Interviewer: The target is the CheW protein from Rhodomicrobium: MADQTHYVTLGVAGGLFAVPVESVQQILEIQPIAAMPNAPADFIGLIDVRGQNVPVIDLRAKLALPAAADTQNTRIIVLDVAVGGVTRRFALKTDQVFEVTGLDEGALEPPPDLGARWRADCVAGVGRRAGAFVTVLDLDQLFLADALASDGAVETQHIS

The starting nanobody, numbered sequentially like the target, is: EVQLQESGGGLVQAGGSLRLSCAASGRTSLILYMGWFRQAPGKEREFVAEIHWYAGSTYYADSVKGRFTISRDNAKNTVYLQMNSLKPEDTAVYYCAALTLGSDDYDYWGQGTQVTVSS

Predicted structure:
Amino acid sequence: MADQTHYVTLGVAGGLFAVPVESVQQILEIQPIAAMPNAPADFIGLIDVRGQNVPVIDLRAKLALPAAADTQNTRIIVLDVAVGGVTRRFALKTDQVFEVTGLDEGALEPPPDLGARWRADCVAGVGRRAGAFVTVLDLDQLFLADALASDGAVETQHIS
Amino acid sequence: EVQLQESGGGLVQAGGSLRLSCAASGRTSLILYMGWFRQAPGKEREFVAEIHWYAGSTYYADSVKGRFTISRDNAKNTVYLQMNSLKPEDTAVYYCAALTLGSDDYDYWGQGTQVTVSS
Repeated sequence: MADQTHYVTLGVAGGLFAVPVESVQQILEIQPIAAMPNAPADFIGLIDVRGQNVPVIDLRAKLALPAAADTQNTRIIVLDVAVGGVTRRFALKTDQVFEVTGLDEGALEPPPDLGARWRADCVAGVGRRAGAFVTVLDLDQLFLADALASDGAVETQHIS
Repeated sequence: EVQLQESGGGLVQAGGSLRLSCAASGRTSLILYMGWFRQAPGKEREFVAEIHWYAGSTYYADSVKGRFTISRDNAKNTVYLQMNSLKPEDTAVYYCAALTLGSDDYDYWGQGTQVTVSS
């Protein structure tokens, strides 16, 4: 247990994805979320988590996958992510959540280069779980644009 | 499922210290958080402290910050509550709880252990 990285595995459009479990703060059932006019297409809205407003981001949209209707398996994963050295709380809407697990032994392989439609910069690597491919998300890259937007300014200077 | 067993409660004088333990067993791979709650006679159960099972980050109720420390021993599947500078107001039954994967709220609870702080 202590020697192995553990992930929460999740489903998106029939694919198997993983996020580091240490980043996962809560997993919620789908609930009504008021859409905000003028929000980016991948921004669904805000939810209240223990008194804090948390942005909910559509993982399908982040991965450039077709939209799908919510189901009884749809989950909202609340994450704490270090983006640019600052911990921020975001949530992802996903098609389903499976388990907490380690991945099969072996180093993660680089994500495939599938051109501009594939957000390879949001993928930390590809591993396996019981022989099936699992795409490990790079959470700080996944949320980088959202963190910059929430700061309200052009903020190339926070990294200089 | 998940089973939780508290221990370490007792009688202690004001200003003293006490350490509570909670051993988790069963399907512990489902646990995201472990927490402590307490209920004084005639009052509603209130949150005390919690710890993320994997990241180790902690959160405390304002009434116990600086006096109580929650910690985890990975090898024993056990969470602890170190209670220092105890006050009579801390007298309560203390419950261990687990927040598991797929649940919106703490879904597994221990039986409780009594803490009594005398002046």

Designer: The structures and binding outcomes are all computed predictions, with no affinity measurements behind them.

Interviewer: With the starting design as the reference, what does L101K in CDR3 do?

Designer: It ranks lower. The binder's Leu101 rests against the target's Val8, Ile27, Val97, Glu99 and Val100, a mostly hydrophobic patch. With lysine, the complex has no reliable predicted arrangement. A charged tip may be hard to accommodate there with the rest of the binder as it stands.

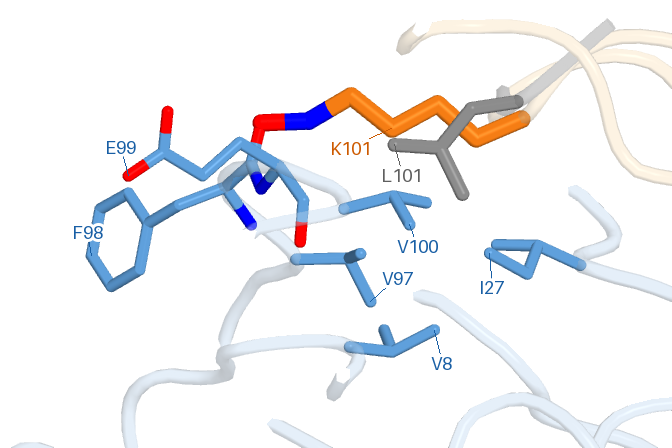
L101K is shown near the target's Val8, Ile27 and Val97 to Val100, with the old side chain gray, the new one orange and target residues blue. In every panel, a dashed line is a polar contact in that particular model; some don't hold up in repeat predictions, and the text doesn't count them.

Interviewer: What about L32Y in CDR1?

Designer: It is predicted to impair binding. The binder's Leu32 makes a nonpolar contact with the target's Val24, and with tyrosine the placement becomes uncertain. The larger ring or its hydroxyl could be responsible. We keep leucine.

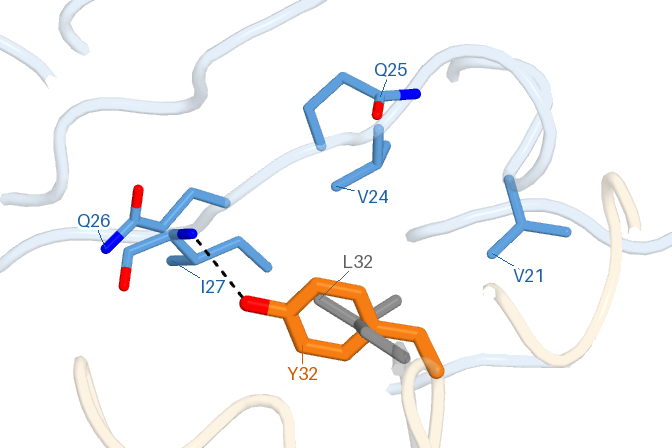
L32Y is shown with the target's Val21 and Val24 to Ile27.

Interviewer: How does S103Y in CDR3 fare?

Designer: Predicted binding is essentially unchanged. Serine only grazes the target's Ile27, and tyrosine merely brushes Ile27 and Glu29. The ring seems to find no surface to settle on, and it is not adopted.

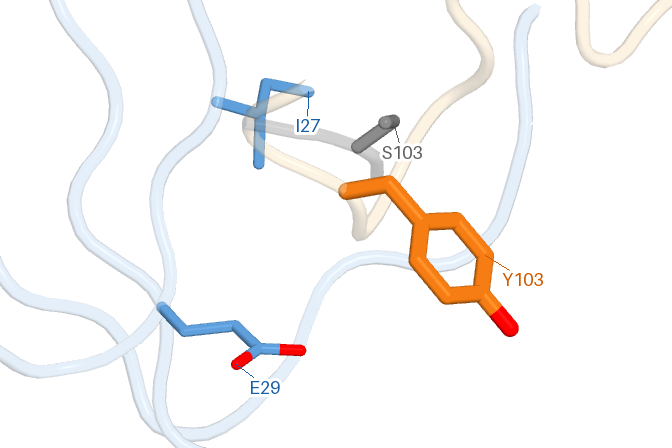
S103Y is shown beside the target's Ile27 and Glu29.

Interviewer: And shortening an acidic side chain in CDR2, with E50D?

Designer: It ranks about level with the reference. The binder's Glu50 forms a salt bridge with the target's Arg50. Aspartate loses this and instead hydrogen-bonds to His158, near the target's C terminus. One polar contact may offset the other, and glutamate stays.

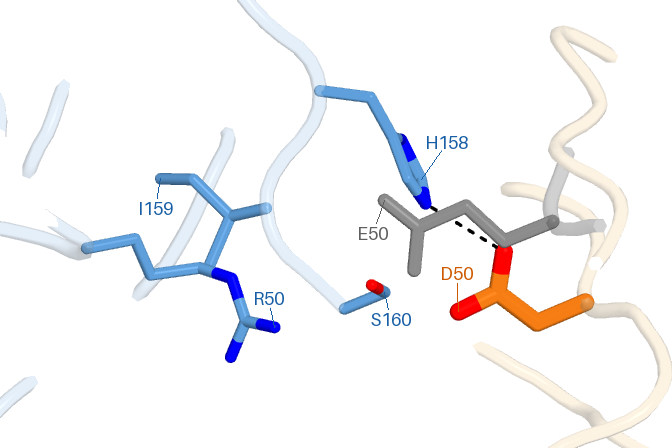
E50D is shown with the target's Arg50, His158, Ile159 and Ser160.

Interviewer: What happens with A55S, also in CDR2?

Designer: The modelled interface is much the same. Both alanine and serine lie against Glu22, in a helix of the target. The added hydroxyl brings no evident gain, so alanine remains.

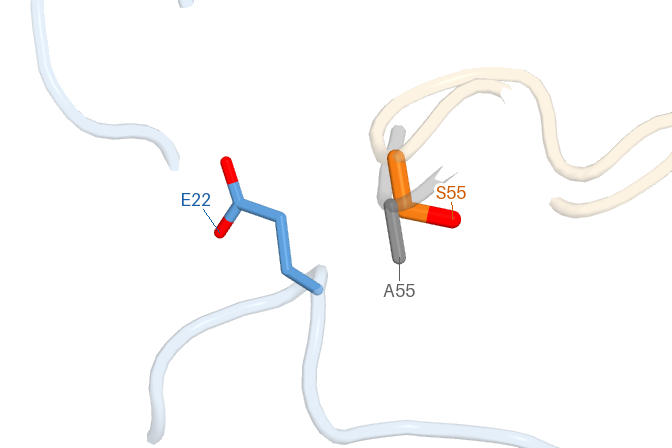
A55S is shown next to the target's Glu22.

Interviewer: Suppose S103G removes that CDR3 side chain altogether?

Designer: The ranking hardly moves. Glycine skims the target's Ile27 just as serine does. Since tyrosine is also neutral, this side chain probably contributes little. The reference is still the starting design.

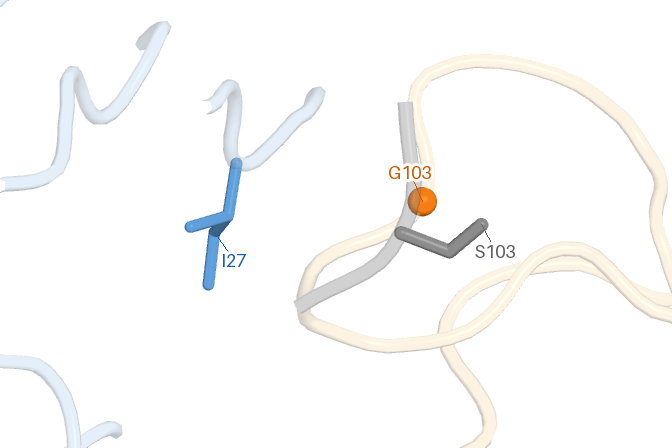
S103G is shown beside the target's Ile27.

Interviewer: What comes of combining L32Y and A55W?

Designer: The pair is computed to be unfavorable. In the reference, these positions meet the target's Val24 and Glu22, but the variant cannot be placed with confidence. L32Y ranks lower by itself, so we cannot tell whether tryptophan adds any harm.

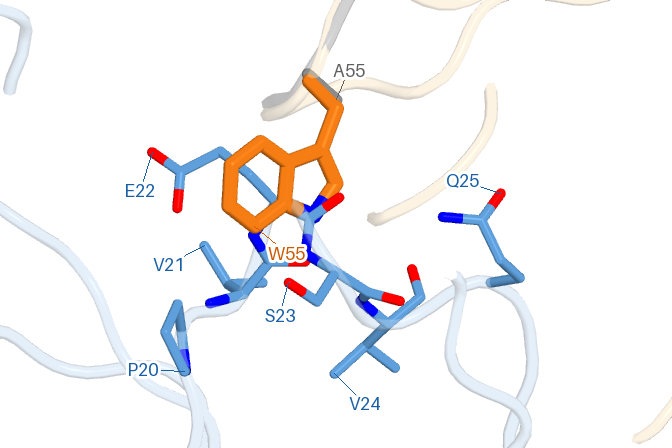
A55W is shown near the target's Pro20 to Gln25, with the variant laid onto the reference pose.

Interviewer: And E50W?

Designer: Predicted binding is reduced, and no dependable binding arrangement emerges. Tryptophan cannot make the salt bridge to the target's Arg50. Aspartate gives up that bridge without penalty, though, so the likelier problem is the ring's bulk or the loss of a small acidic group. Glutamate stays.

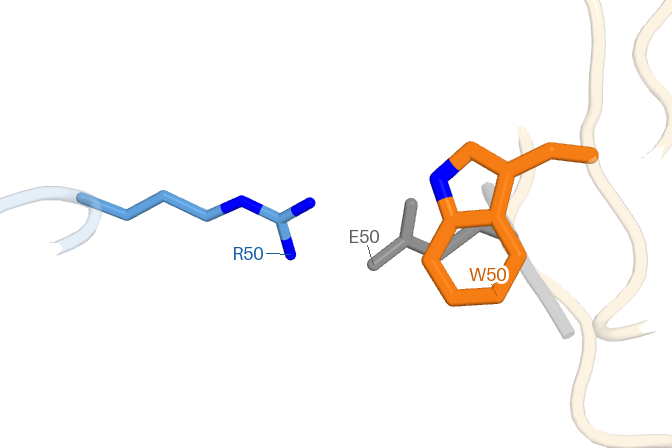
E50W is shown with the target's Arg50.

Interviewer: What do L32F and L101K do together?

Designer: The modelled interface improves, and this variant becomes the reference. Where the binder's Leu32 reaches only the target's Val24, Phe32 also covers Val8 and Ile27. Lys101 gives up most of leucine's contacts, but stays against the target's Ile27 and hydrogen-bonds to the backbone of Phe98.

Nearby, the binder's Gly102 gains a backbone-to-backbone hydrogen bond with the target's Ile27, and its Leu99 meets the target's Gln26. The binder's Tyr54 loses the target's His6, and its Asp104 eases away from the target's Leu28.

Interviewer: How does that square with L101K alone?

Designer: Phenylalanine may take over part of the hydrophobic patch, freeing lysine for a polar role. That is an inference, since L32F is not seen alone. Both substitutions carry forward.

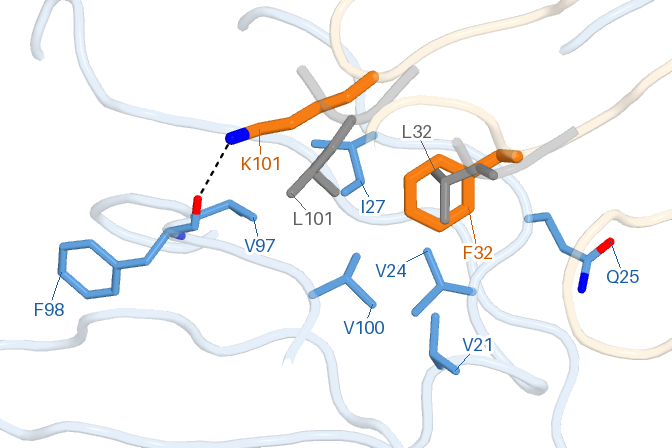
L32F and L101K are shown among the target's Val21, Val24, Ile27, Val97, Phe98 and Val100.

Interviewer: How about Y33T in CDR1 with D104Y in CDR3?

Designer: This variant ranks below the new reference. The binder's Tyr33 lies against the target's Gln25 and hydrogen-bonds to it, while threonine scarcely reaches it. Asp104 only brushes the target's Gln26, Leu28 and Arg50, whereas Tyr104 rests on Leu28 and Gln31 and hydrogen-bonds to the Glu29 backbone.

The binder's His52 and Asp105 gain contact with the target's Gln25 and Arg50, respectively, but Phe32 loses the target's Val8 and Tyr54 its Glu22. These losses may outweigh the gains. Neither substitution can be blamed individually, and neither is kept.

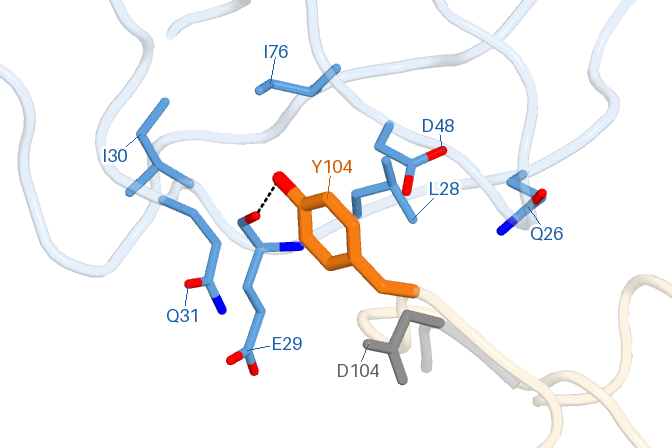
D104Y is shown with the target's Gln26, Leu28, Glu29 and Gln31.

Interviewer: What is the result of Y54I in CDR2 with D104W?

Designer: Predicted binding is sharply reduced, with no trustworthy placement. The binder's Tyr54 normally spans the target's Val21, Glu22 and Val100, and branched isoleucine may be unable to match its flat ring. Tryptophan might also crowd the space where Asp104 lightly meets the target. The effects cannot be separated.

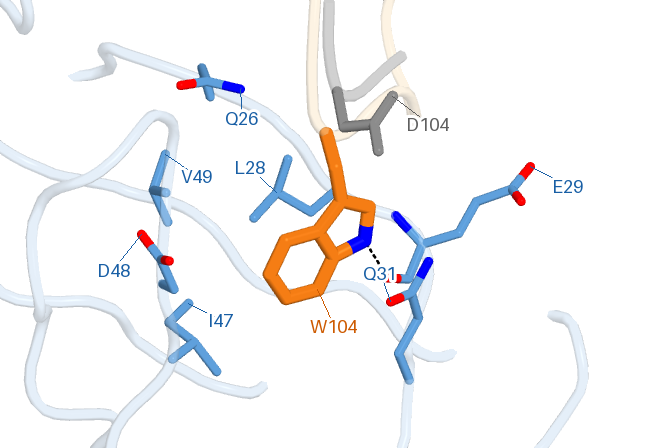
D104W is shown near the target's Gln26, Leu28, Glu29 and Ile47 to Val49.

Interviewer: And F32Y with Y54P?

Designer: That ranks far lower, and the binder's position is again unresolved. Tyrosine adds a hydroxyl to the ring facing the target's Val8, Val24 and Ile27, where it may lack a partner. Proline removes the ring covering the target's Val21 and Val100 and constrains the CDR2 backbone. Either could contribute, and both are dropped.

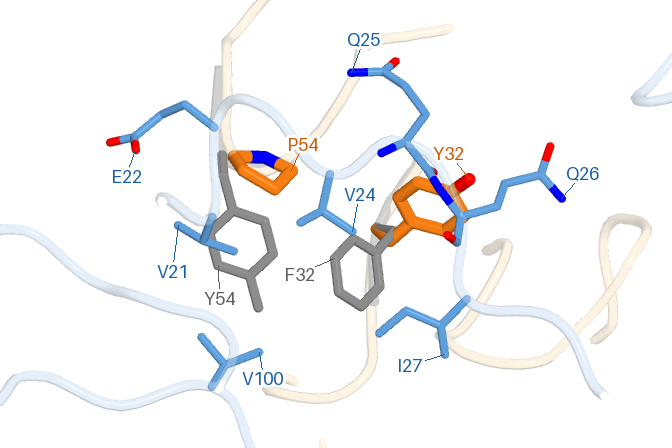
F32Y and Y54P are shown near the target's Val21, Glu22, Val24, Ile27 and Val100, with the variant laid onto the reference pose.

Interviewer: What does Y59L in CDR2 do?

Designer: It is computed to be unfavorable. Neither side chain is in sustained contact with the target, so direct contacts do not explain this. The binder's Tyr54 does lose the target's Glu22, which may reflect an indirect effect on the loop. Tyr59 stays.

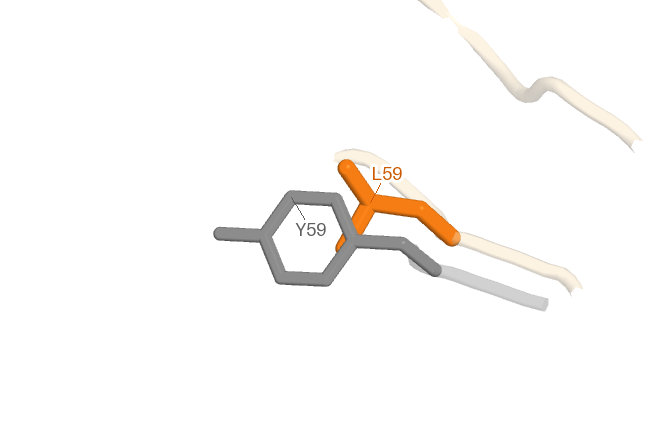
Y59L is shown with no target residue close enough to draw.

Interviewer: How does Y54N fare on its own?

Designer: The modelled interface deteriorates greatly, leaving no convincing pose. Small, polar asparagine presumably cannot cover the target's Val21, Glu22 and Val100 as tyrosine does. This variant isolates position 54, and the need for a broad ring would also fit the isoleucine and proline results.

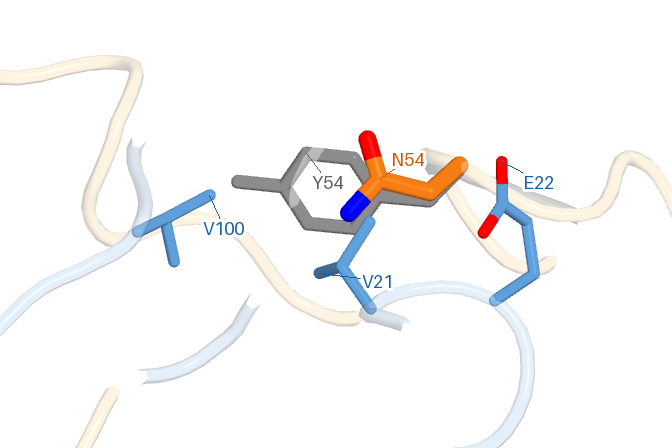
Y54N is shown near the target's Val21, Glu22 and Val100, with the variant laid onto the reference pose.

Interviewer: What if K101L restores the leucine, alongside D104S?

Designer: The combination is predicted to impair binding. Leu101 touches the target's Ile27 but cannot make lysine's hydrogen bond to Phe98, and it does not recover its broad starting contacts. Ser104 gains a hydrogen bond from its backbone to the target's Gln26. The result fits lysine being useful alongside Phe32, although serine could share the blame. The reference holds.

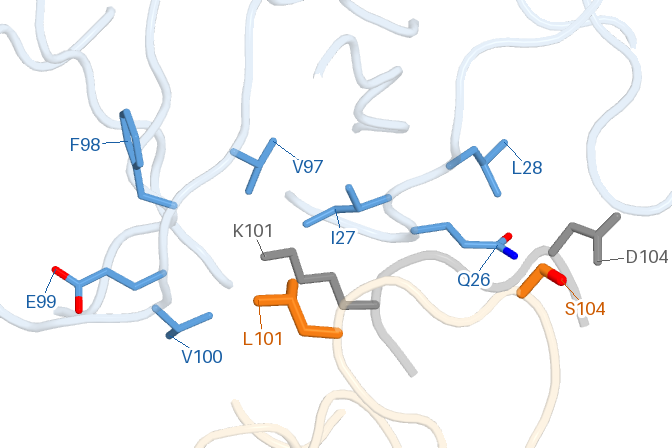
K101L and D104S are shown with the target's Gln26 to Leu28 and Val97 to Val100.

Interviewer: And F32N with D104I?

Designer: It ranks far below the reference and has no reliable placement. Asparagine puts a short polar group where phenylalanine covers the target's Val8, Val24 and Ile27, a plausible cause. Isoleucine also replaces the charged, lightly engaged Asp104, so the loss cannot be assigned to position 32 alone.

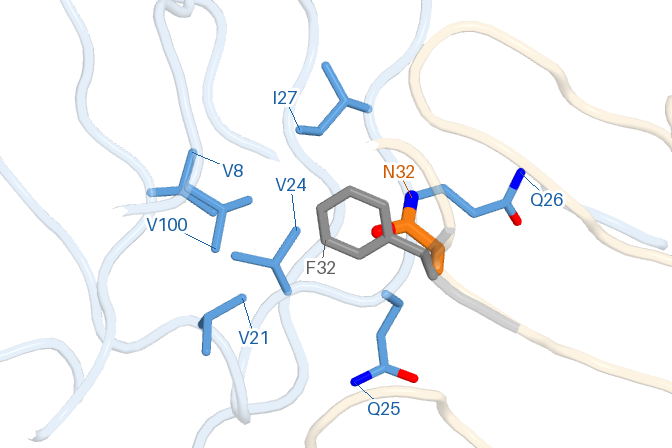
F32N is shown near the target's Val8, Val24, Ile27 and Val100, with the variant laid onto the reference pose.

Interviewer: What about adjacent tryptophans in CDR3, K101W and G102W?

Designer: Predicted binding stays about the same, although the pose shifts. Trp101 lies against the target's Val8, Val21, Val24, Ile27 and Val100, and Trp102 against Val97 through Val100. The hydrogen bonds from Lys101 and Gly102 to the target's backbone disappear.

The binder's Phe32 moves from the target's Val8 and Ile27 to Gln25 and Gln26, its Tyr33 gains a hydrogen bond to the Gln25 backbone, and its Tyr54 loses the target's Val100. The tryptophans seem largely to take surface that other residues already covered, and they are not adopted.

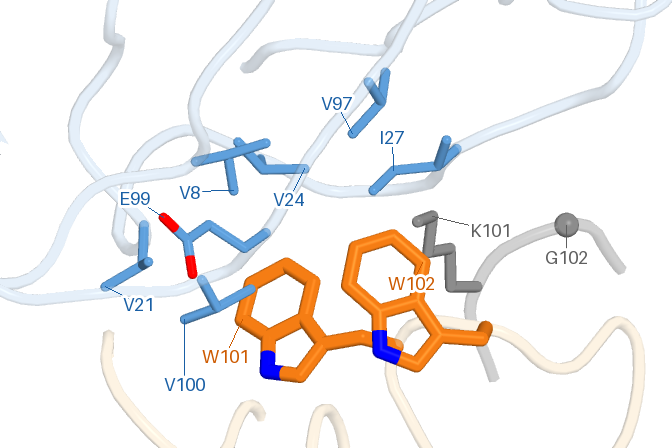
K101W and G102W are shown with the target's Val8, Val21, Val24, Ile27, Val97, Glu99 and Val100.

Interviewer: What does Y33L in CDR1 do?

Designer: It ranks far higher and becomes the reference. Leucine gives up tyrosine's hydrogen bond and close contact with the target's Gln25, only grazing Gln25, Gln26 and Arg50. The gains appear elsewhere: the binder's His52 settles against Gln25, and its Leu99 and Asp105 against Arg50.

Removing the ring may let these neighbors close in. Similar His52 and Asp105 contacts appear with Y33T and D104Y, but this time the contacts of Phe32 and Tyr54 survive.

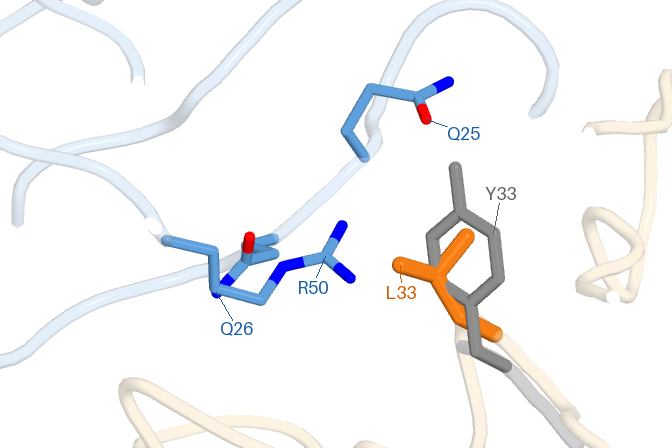
Y33L is shown with the target's Gln25, Gln26 and Arg50.

Interviewer: Which design is best overall?

Designer: The one carrying L32F, Y33L and L101K. It ranks far above the start, with a moderately confident predicted interface, and its sequence is: EVQLQESGGGLVQAGGSLRLSCAASGRTSLIFLMGWFRQAPGKEREFVAEIHWYAGSTYYADSVKGRFTISRDNAKNTVYLQMNSLKPEDTAVYYCAALTKGSDDYDYWGQGTQVTVSS

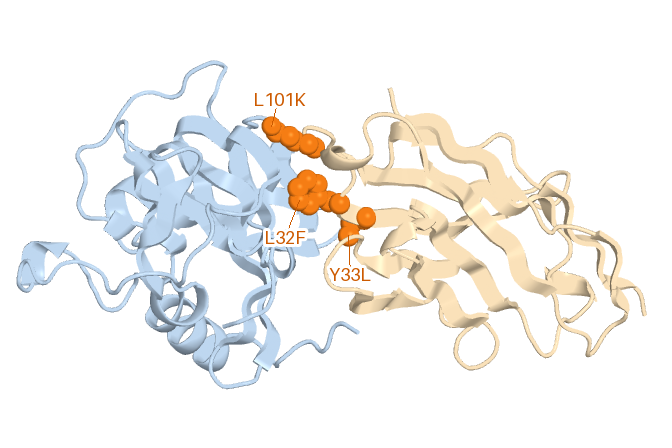
The whole final complex is shown with the target pale blue, the binder pale orange and the side chains that differ from the start as orange spheres.

Interviewer: So what does this target want from a binder?

Designer: The predictions favor aromatic cover for its hydrophobic surface. The binder's Phe32 lies over the target's Val8, Val24, Ile27 and Val100, and its Tyr54 over Val21, Glu22 and Val100. Around these rings they favor hydrogen bonds to the target's backbone, from the binder's His52 to Val24, Gly102 to Ile27 and Lys101 to Phe98. That lysine is favored only in the company of Phe32.

At binder position 33 they prefer leucine to tyrosine, apparently leaving room around the target's Gln25 and Arg50. That arginine meets the binder's Leu99 and Asp105 and forms a salt bridge with its Glu50, although aspartate at 50 does about as well on the starting design.

They argue against tyrosine at binder position 32, tryptophan at 50, losing the ring at 54 and leucine at 59. Every variant replacing Asp104 ranks lower, but always with a second substitution. Position 103 is tolerant, as is 55 to serine, and extra bulk at 101 and 102 rearranges the interface without improving predicted binding.